# Designing a minibinder against glutaredoxin-like protein DUF836

The target is glutaredoxin-like protein DUF836 from Actinomycetes.

Target sequence: MRTVKLTLIGKPGCHLCDDAREVIAGVRADAASRGVSTELEELDILQDPALARKYAEHIPVVQIGGKQHAIWRVDAVRLTAAIDKAARGGIFSQFVKDSPS

Starting binder: GELILEIESEDKEEVYEAIKEVLRKLADEISEIEDENGYTFEVDGQTFRLLSLDDDDDDNYQFFAFKFSNGKFAQLWIEYEDGIYTAEIDLN

Backbone model:
Amino acid sequence: MRTVKLTLIGKPGCHLCDDAREVIAGVRADAASRGVSTELEELDILQDPALARKYAEHIPVVQIGGKQHAIWRVDAVRLTAAIDKAARGGIFSQFVKDSPS
Amino acid sequence: GELILEIESEDKEEVYEAIKEVLRKLADEISEIEDENGYTFEVDGQTFRLLSLDDDDDDNYQFFAFKFSNGKFAQLWIEYEDGIYTAEIDLN
Repeated sequence: MRTVKLTLIGKPGCHLCDDAREVIAGVRADAASRGVSTELEELDILQDPALARKYAEHIPVVQIGGKQHAIWRVDAVRLTAAIDKAARGGIFSQFVKDSPS
Repeated sequence: GELILEIESEDKEEVYEAIKEVLRKLADEISEIEDENGYTFEVDGQTFRLLSLDDDDDDNYQFFAFKFSNGKFAQLWIEYEDGIYTAEIDLN
């Protein structure tokens, strides 16, 4: 099984971002208890003007393997399922697939 | 949120019609430009079009978000793998 890379894009003082972080932490702890390894990178749009230009209206953004998984709110059940799928080497595995809509 | 669509089918049109039906029910007001080939509607001045996933070079995975005038929003995932189309819509 592969380590699943997660990205949370947000900013300080964002209540939705705090909510998303809480959900992600719980899902990651559950995954770890089942032997599913994850890595989380948190990006702050206030630290990067290019990031702000792209994502300011969409934060919090949650990505799995660089693909958009959720914006604004993230669901624990859905995130868990997506992580498990990515861990098995499906289309969500560590391949960078950029298909923004 | 609430999962309001979950469908899996080998029939692409069945999945797209299910998506369109759910989105049609969520809109308080829809500016609908539906024809025989697709479905288009506007949410908060932004136009959304459901498109084929048959792009040669990339997309077995599509993600869309829709914000409605009543403050709700939906997120849509469309996947294709090994002849199976899957779509899910979550309402927030």

All structures and binding effects here are computed predictions, not laboratory measurements.

## The central strands and their loops

Trial 1 combines the binder mutations A65→I, K67→H and F73→W, a set predicted to reduce affinity sharply. The original residues all lie against the target's W72, with A65 also touching target I71, and F73 touching target R73. The variant has no reliable placement, perhaps because larger side chains crowd this patch. The starting design remains the template, the best design so far and the base for the next trial.

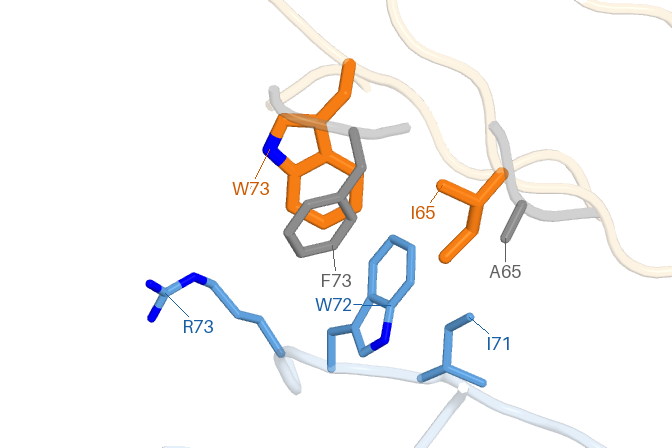
Binder F73→W and A65→I beside target I71, W72 and R73, with old side chains gray, new ones orange and target residues blue. Throughout, dashed lines are the polar contacts of just the one model drawn; the text counts only contacts that most of the models share.

Trial 2 tries E36→D, Q62→S and N92→Q, and the template is predicted to remain the better binder. Binder E36 and Q62 have no lasting hold on the target, and N92 only grazes target R73. These contacts do not explain why the variant's position becomes uncertain.

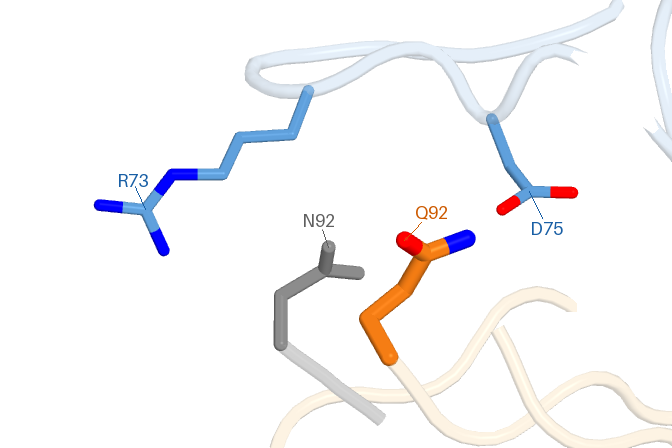
Binder N92→Q near target R73 and D75.

In trial 3, D54→E, F66→W and E81→D are predicted to make a tighter binder. The longer loop residue E54 reaches the target's Q68, resting against it and hydrogen-bonding to its backbone, while binder W66 and D81 only brush the target. Binder D35 and the L53 backbone gain hydrogen bonds to target H58 and K54 respectively, though binder Q75 loses its bond to target R73. Better loop anchoring may explain the gain. This variant becomes the template.

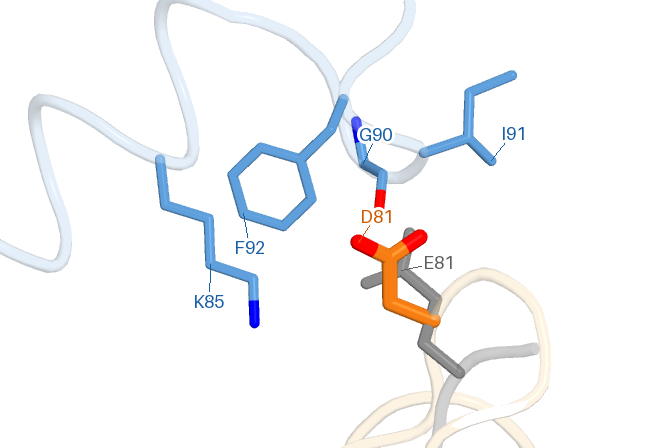
Binder E81→D with target K85, G90, I91 and F92.

Trial 4 brings S31→I and F68→M, and predicted affinity improves greatly over the template. Neither binder position, in a loop and strand 4 respectively, holds the target before or after, so the effect is presumably indirect. The binder shifts: its G1 backbone bonds to target D75, and its Q75 regains the backbone of target R73. Its D90 also ends up near the like-charged target D75. Both mutations carry forward.

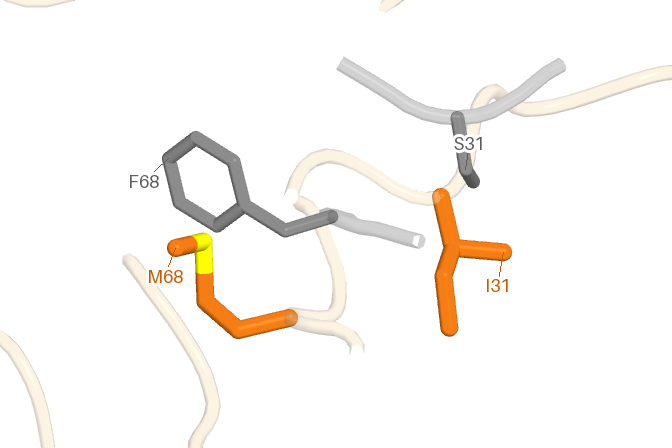
Binder S31→I and F68→M, with no target residue close enough to draw.

## Around the rim

Trial 5 makes D55→L and Y61→W, which weaken predicted binding considerably. Leucine cannot keep binder D55's salt bridge to target K54. On strand 4, the tryptophan touches more of the target but trades Y61's hydrogen bond to target Q68 for one to target K67. The binder moves, gaining a salt bridge from its D59 to target K67 but losing its hold on target H58 and the G1 bond to target D75. Those losses seem to outweigh the additions.

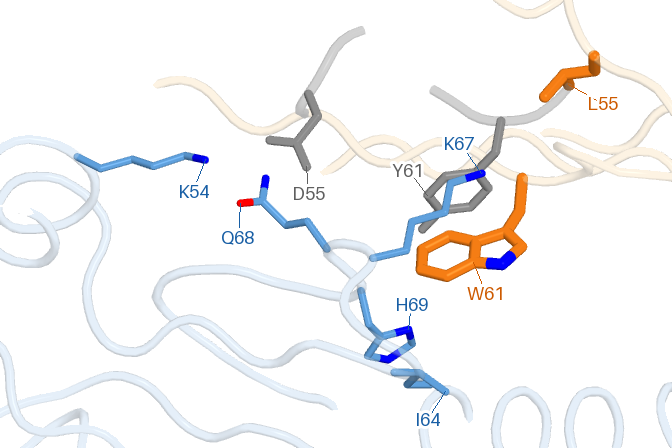
Binder Y61→W and D55→L with target K54, I64, K67, Q68 and H69.

Trial 6's variant, with G1→Y, D35→K and W77→N, is predicted to bind much less strongly. Binder Y1 leans on target D75 and R78 in place of the earlier backbone bond, and K35 lets go of target H58. The small N77 keeps neither the tryptophan's bond to the target's H69 backbone nor its contact with target R78. As the binder shifts, its Q75 swaps bonds to target I71 and R73 for one to H69, suggesting a disturbed central fit.

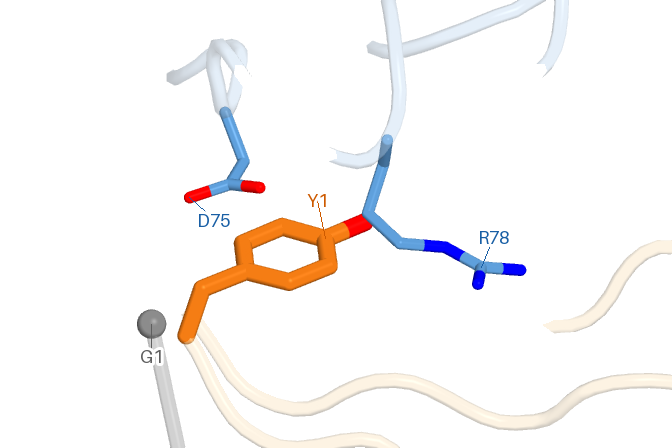
Binder G1→Y beside target D75 and R78.

Trial 7's K67→R, E79→A and E88→D come out as strongly affinity-reducing in the prediction. Binder R67 still meets target W72, and D88 still pairs with target R78, but A79 has no charge to offer the target's K85. That lost salt bridge may contribute, although the binder also sits differently overall.

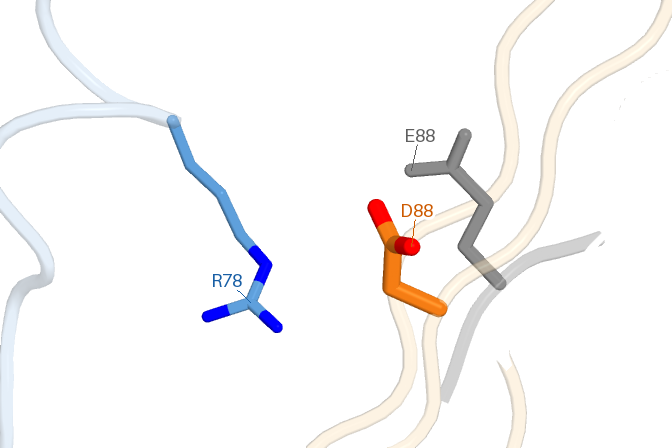
Binder E88→D beside target R78.

With trial 8's L3→Y, K67→V and N92→Y, the template is expected to stay far ahead as a binder. Binder Y3 adds a hydrogen bond to target R78, while V67 and Y92 keep their positions' contacts with target W72 and R73. However, the binder shifts, and its G1, D35 and A65 lose target D75, H58 and I71 respectively. The new bond apparently cannot compensate.

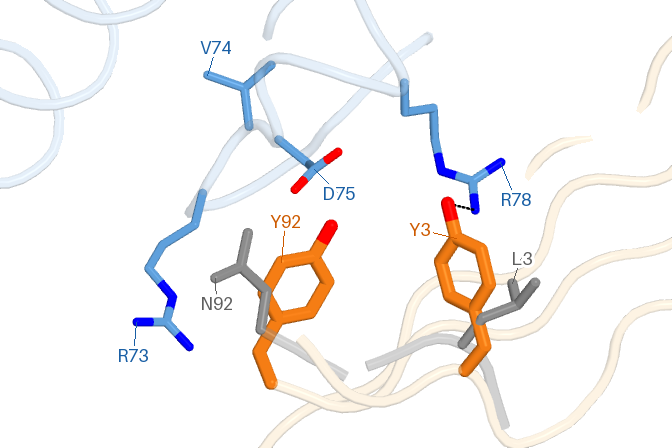
Binder N92→Y and L3→Y with target R73, V74, D75 and R78.

## Facing the target's Q68–R73 stretch

In trial 9, L51→H, K67→I and W77→H give a far looser binder by prediction. On strand 3, binder L51 normally nestles against target H58, I71 and W72, while W77 spans target H69 and R78. Histidine is more polar than either and may suit these sites poorly, but no dependable complex emerges to show it.

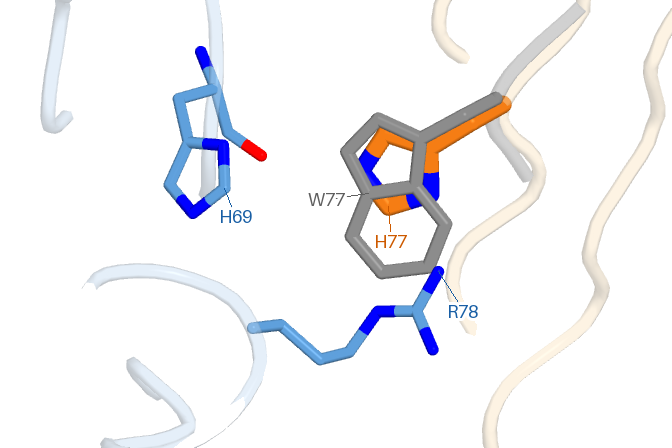
Binder W77→H, overlaid on the template's pose, with target H69 and R78.

After trial 10's E54→Q, K67→V and Q75→K, predicted affinity falls well below the template's. Binder E54 had held target Q68, and Q75 had bonded to the backbone of target I71 and R73. Unlike an amide, lysine's charged tip cannot accept hydrogen bonds, which may be one reason the variant finds no clear seat.

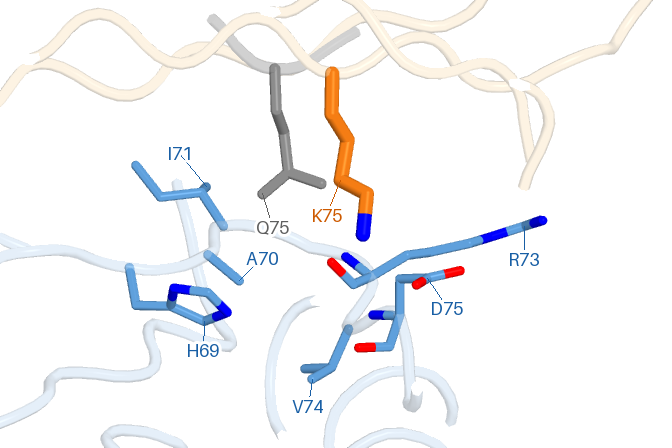
Binder Q75→K, overlaid on the template's pose, with target H69, A70, I71, R73, V74 and D75.

Trial 11 applies L53→F, A65→L and W77→F, and modelled binding weakens markedly. Binder L53 fits among target Y55, H58, Q68 and I71, and A65 sits against that same I71. Enlarging both could crowd the site, and phenylalanine lacks the ring NH that lets W77 donate a hydrogen bond. The variant's placement is too uncertain to check either idea.

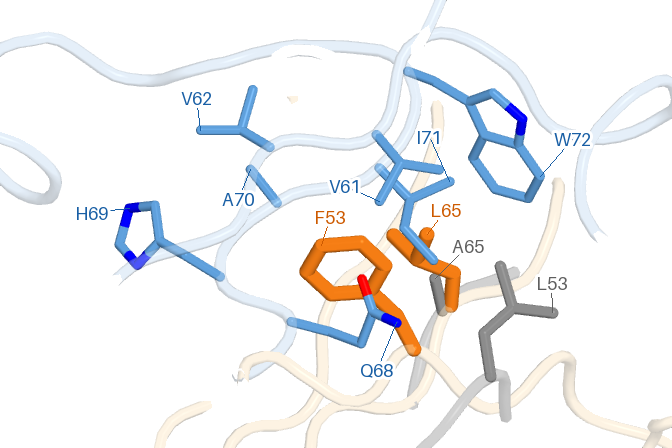
Binder L53→F and A65→L, overlaid on the template's pose, with target V61, V62 and Q68 through W72.

Trial 12's variant, Q75→L with D90→W, is expected to bind far less strongly, and its position on the target is unresolved. It removes the binder's acid beside target D75, but leucine cannot reproduce Q75's hydrogen bonds to the target backbone. That loss, or tryptophan's bulk, could be responsible.

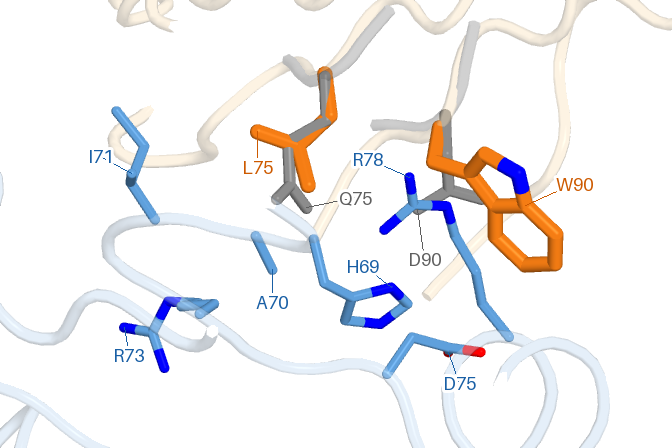
Binder Q75→L and D90→W with target H69, A70, I71, R73, D75 and R78.

Trial 13's D35→E, K67→Q and F73→Q register a large predicted drop in affinity. The template uses D35 to bond to target H58, and K67 and F73 to cover target W72. Glutamines offer that ring less nonpolar surface, which might be why no convincing complex forms.

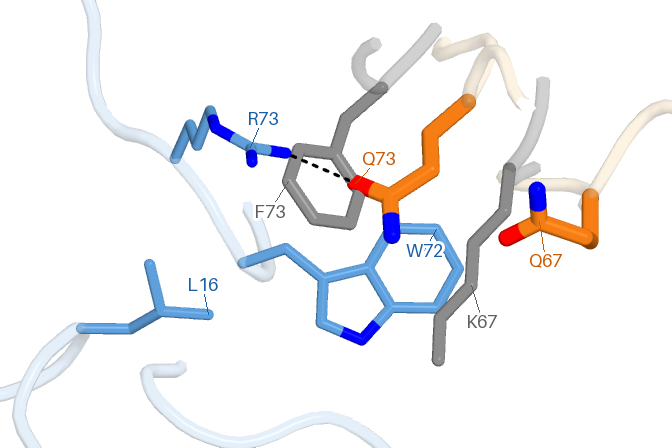
Binder F73→Q and K67→Q with target L16, W72 and R73.

Should trial 14's I33→R, L53→F and E88→D go in, the template is predicted to be the better binder by far. Binder R33 loses a faint touch on target H58, F53 keeps leucine's packing partners, and D88 still pairs with target R78. But the backbone bonds from binder position 53 to target K54 and Q68 disappear, as do binder E54's grip on target Q68 and D55's salt bridge. The larger ring may be displacing the loop.

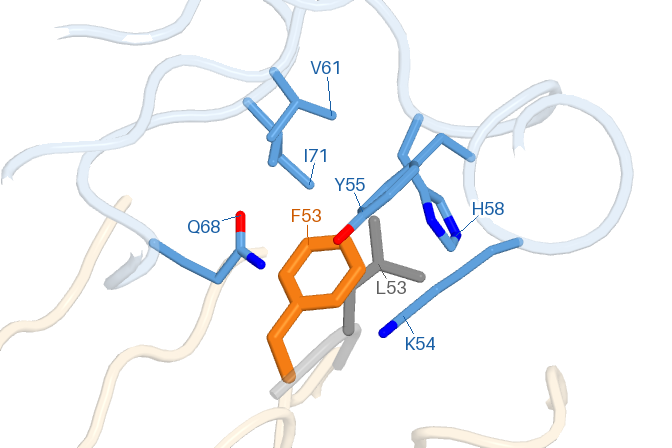
Binder L53→F among target K54, Y55, H58, V61, Q68 and I71.

In trial 15, A65→F, F73→Y and W77→D make for much looser predicted binding, with no trustworthy placement. The binder's small alanine against target I71 and W72 becomes a ring, the ring beside target R73 gains a hydroxyl, and the tryptophan against target R78 becomes a short acid. Crowding and lost packing are both plausible causes.

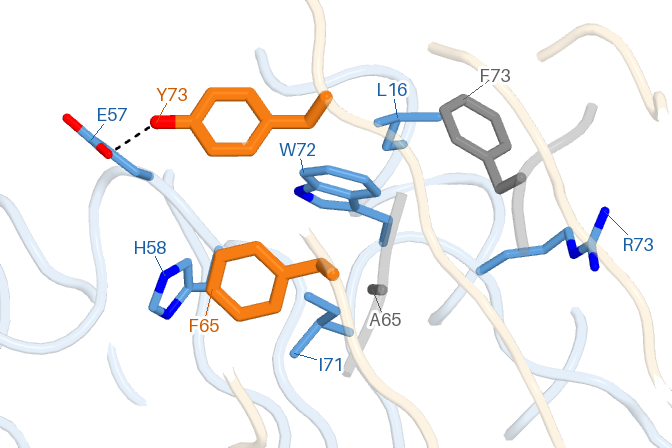
Binder A65→F and F73→Y with target L16, E57, H58, I71, W72 and R73.

## Around the target's H58, D75 and R78

Trial 16 combines D35→N, K67→L and E88→D, leaving computed affinity greatly diminished. The original binder residues meet target H58, W72 and R78 respectively, and the variant settles nowhere reliably. Every set replacing binder K67 has fared poorly, and every set shortening E88 too, but neither change is tested alone.

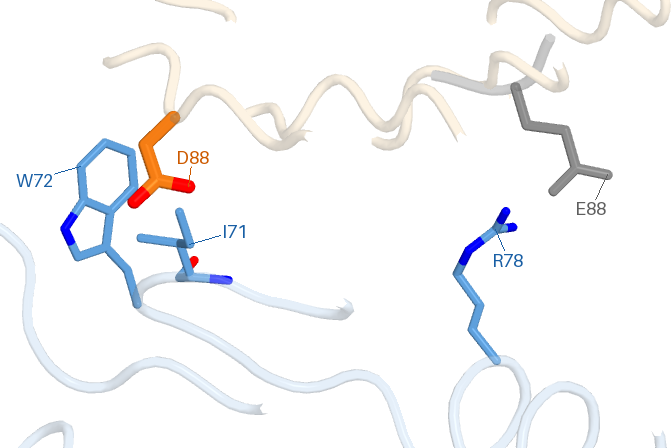
Binder E88→D, overlaid on the template's pose, with target I71, W72 and R78.

Trial 17 makes Q75→N, D90→I and N92→Q, which strengthen predicted binding. Binder N75 remains an amide and keeps the bond to target I71's backbone, though not to R73's. On strand 6, I90 rests against target D75 where a like charge sat before. Binder Q92 lies along target R73 and D75 and bonds to the backbone of target V74. Binder F73 also reaches target L16, and E79 pairs with target R78, while D35's bond to target H58 lapses.

Relieving charge repulsion may help, but no mutation is isolated. N92→Q also appeared in trial 2's losing set, so its value may depend on context. This variant becomes the template.

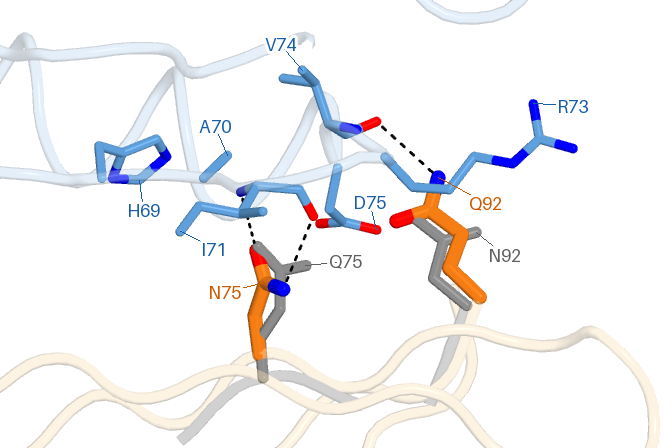
Binder Q75→N and N92→Q with target H69, A70, I71, R73, V74 and D75.

Trial 18's variant, carrying E32→N, D35→S and Q46→E, is predicted to bind about as strongly as the template. Binder positions 32 and 46 stay clear of the target, and D35 by now only skims target H58, so serine has little to lose. The template is kept.

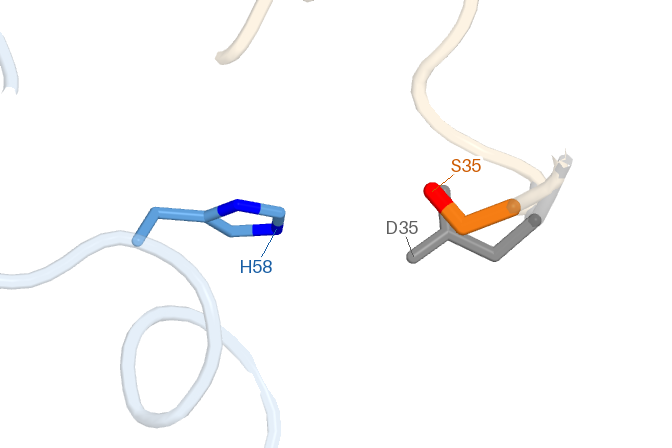
Binder D35→S near target H58.

## The whole interface

The best design comes from trial 17. It carries S31→I, D54→E, F66→W, F68→M, Q75→N, E81→D, D90→I and N92→Q, and is predicted to bind far better than the start, with a confidently modelled interface.

Final binder: GELILEIESEDKEEVYEAIKEVLRKLADEIIEIEDENGYTFEVDGQTFRLLSLEDDDDDNYQFFAWKMSNGKFANLWIEYDDGIYTAEIILQ

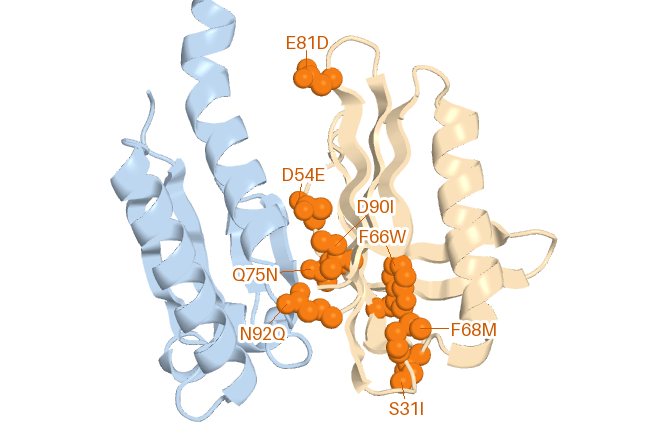
The final complex, with the target pale blue, the binder pale orange and side chains that differ from the start as orange spheres.

The predictions favor a binder that covers the target's Q68–R73 stretch with closely fitted side chains: leucines at binder positions 51 and 53, aromatics at 61, 63 and 73, a small alanine at 65, and lysine at 67 against target W72. They also favor hydrogen bonds to the target backbone from binder E54, Y61, W77, Q92 and an amide at 75. Around this core, binder acids at 55, 58, 79 and 88 pair with the target's K54, K67, R78 and K85, while neutral I90 and Q92 flank target D75.

Because mutations come in sets, the cautions are inferences. The predictions argue against extra bulk at binder positions 53 and 65, replacing K67, F73 or W77, losing the amide at 75, removing salt-bridging acids, and leaving an acid beside target D75.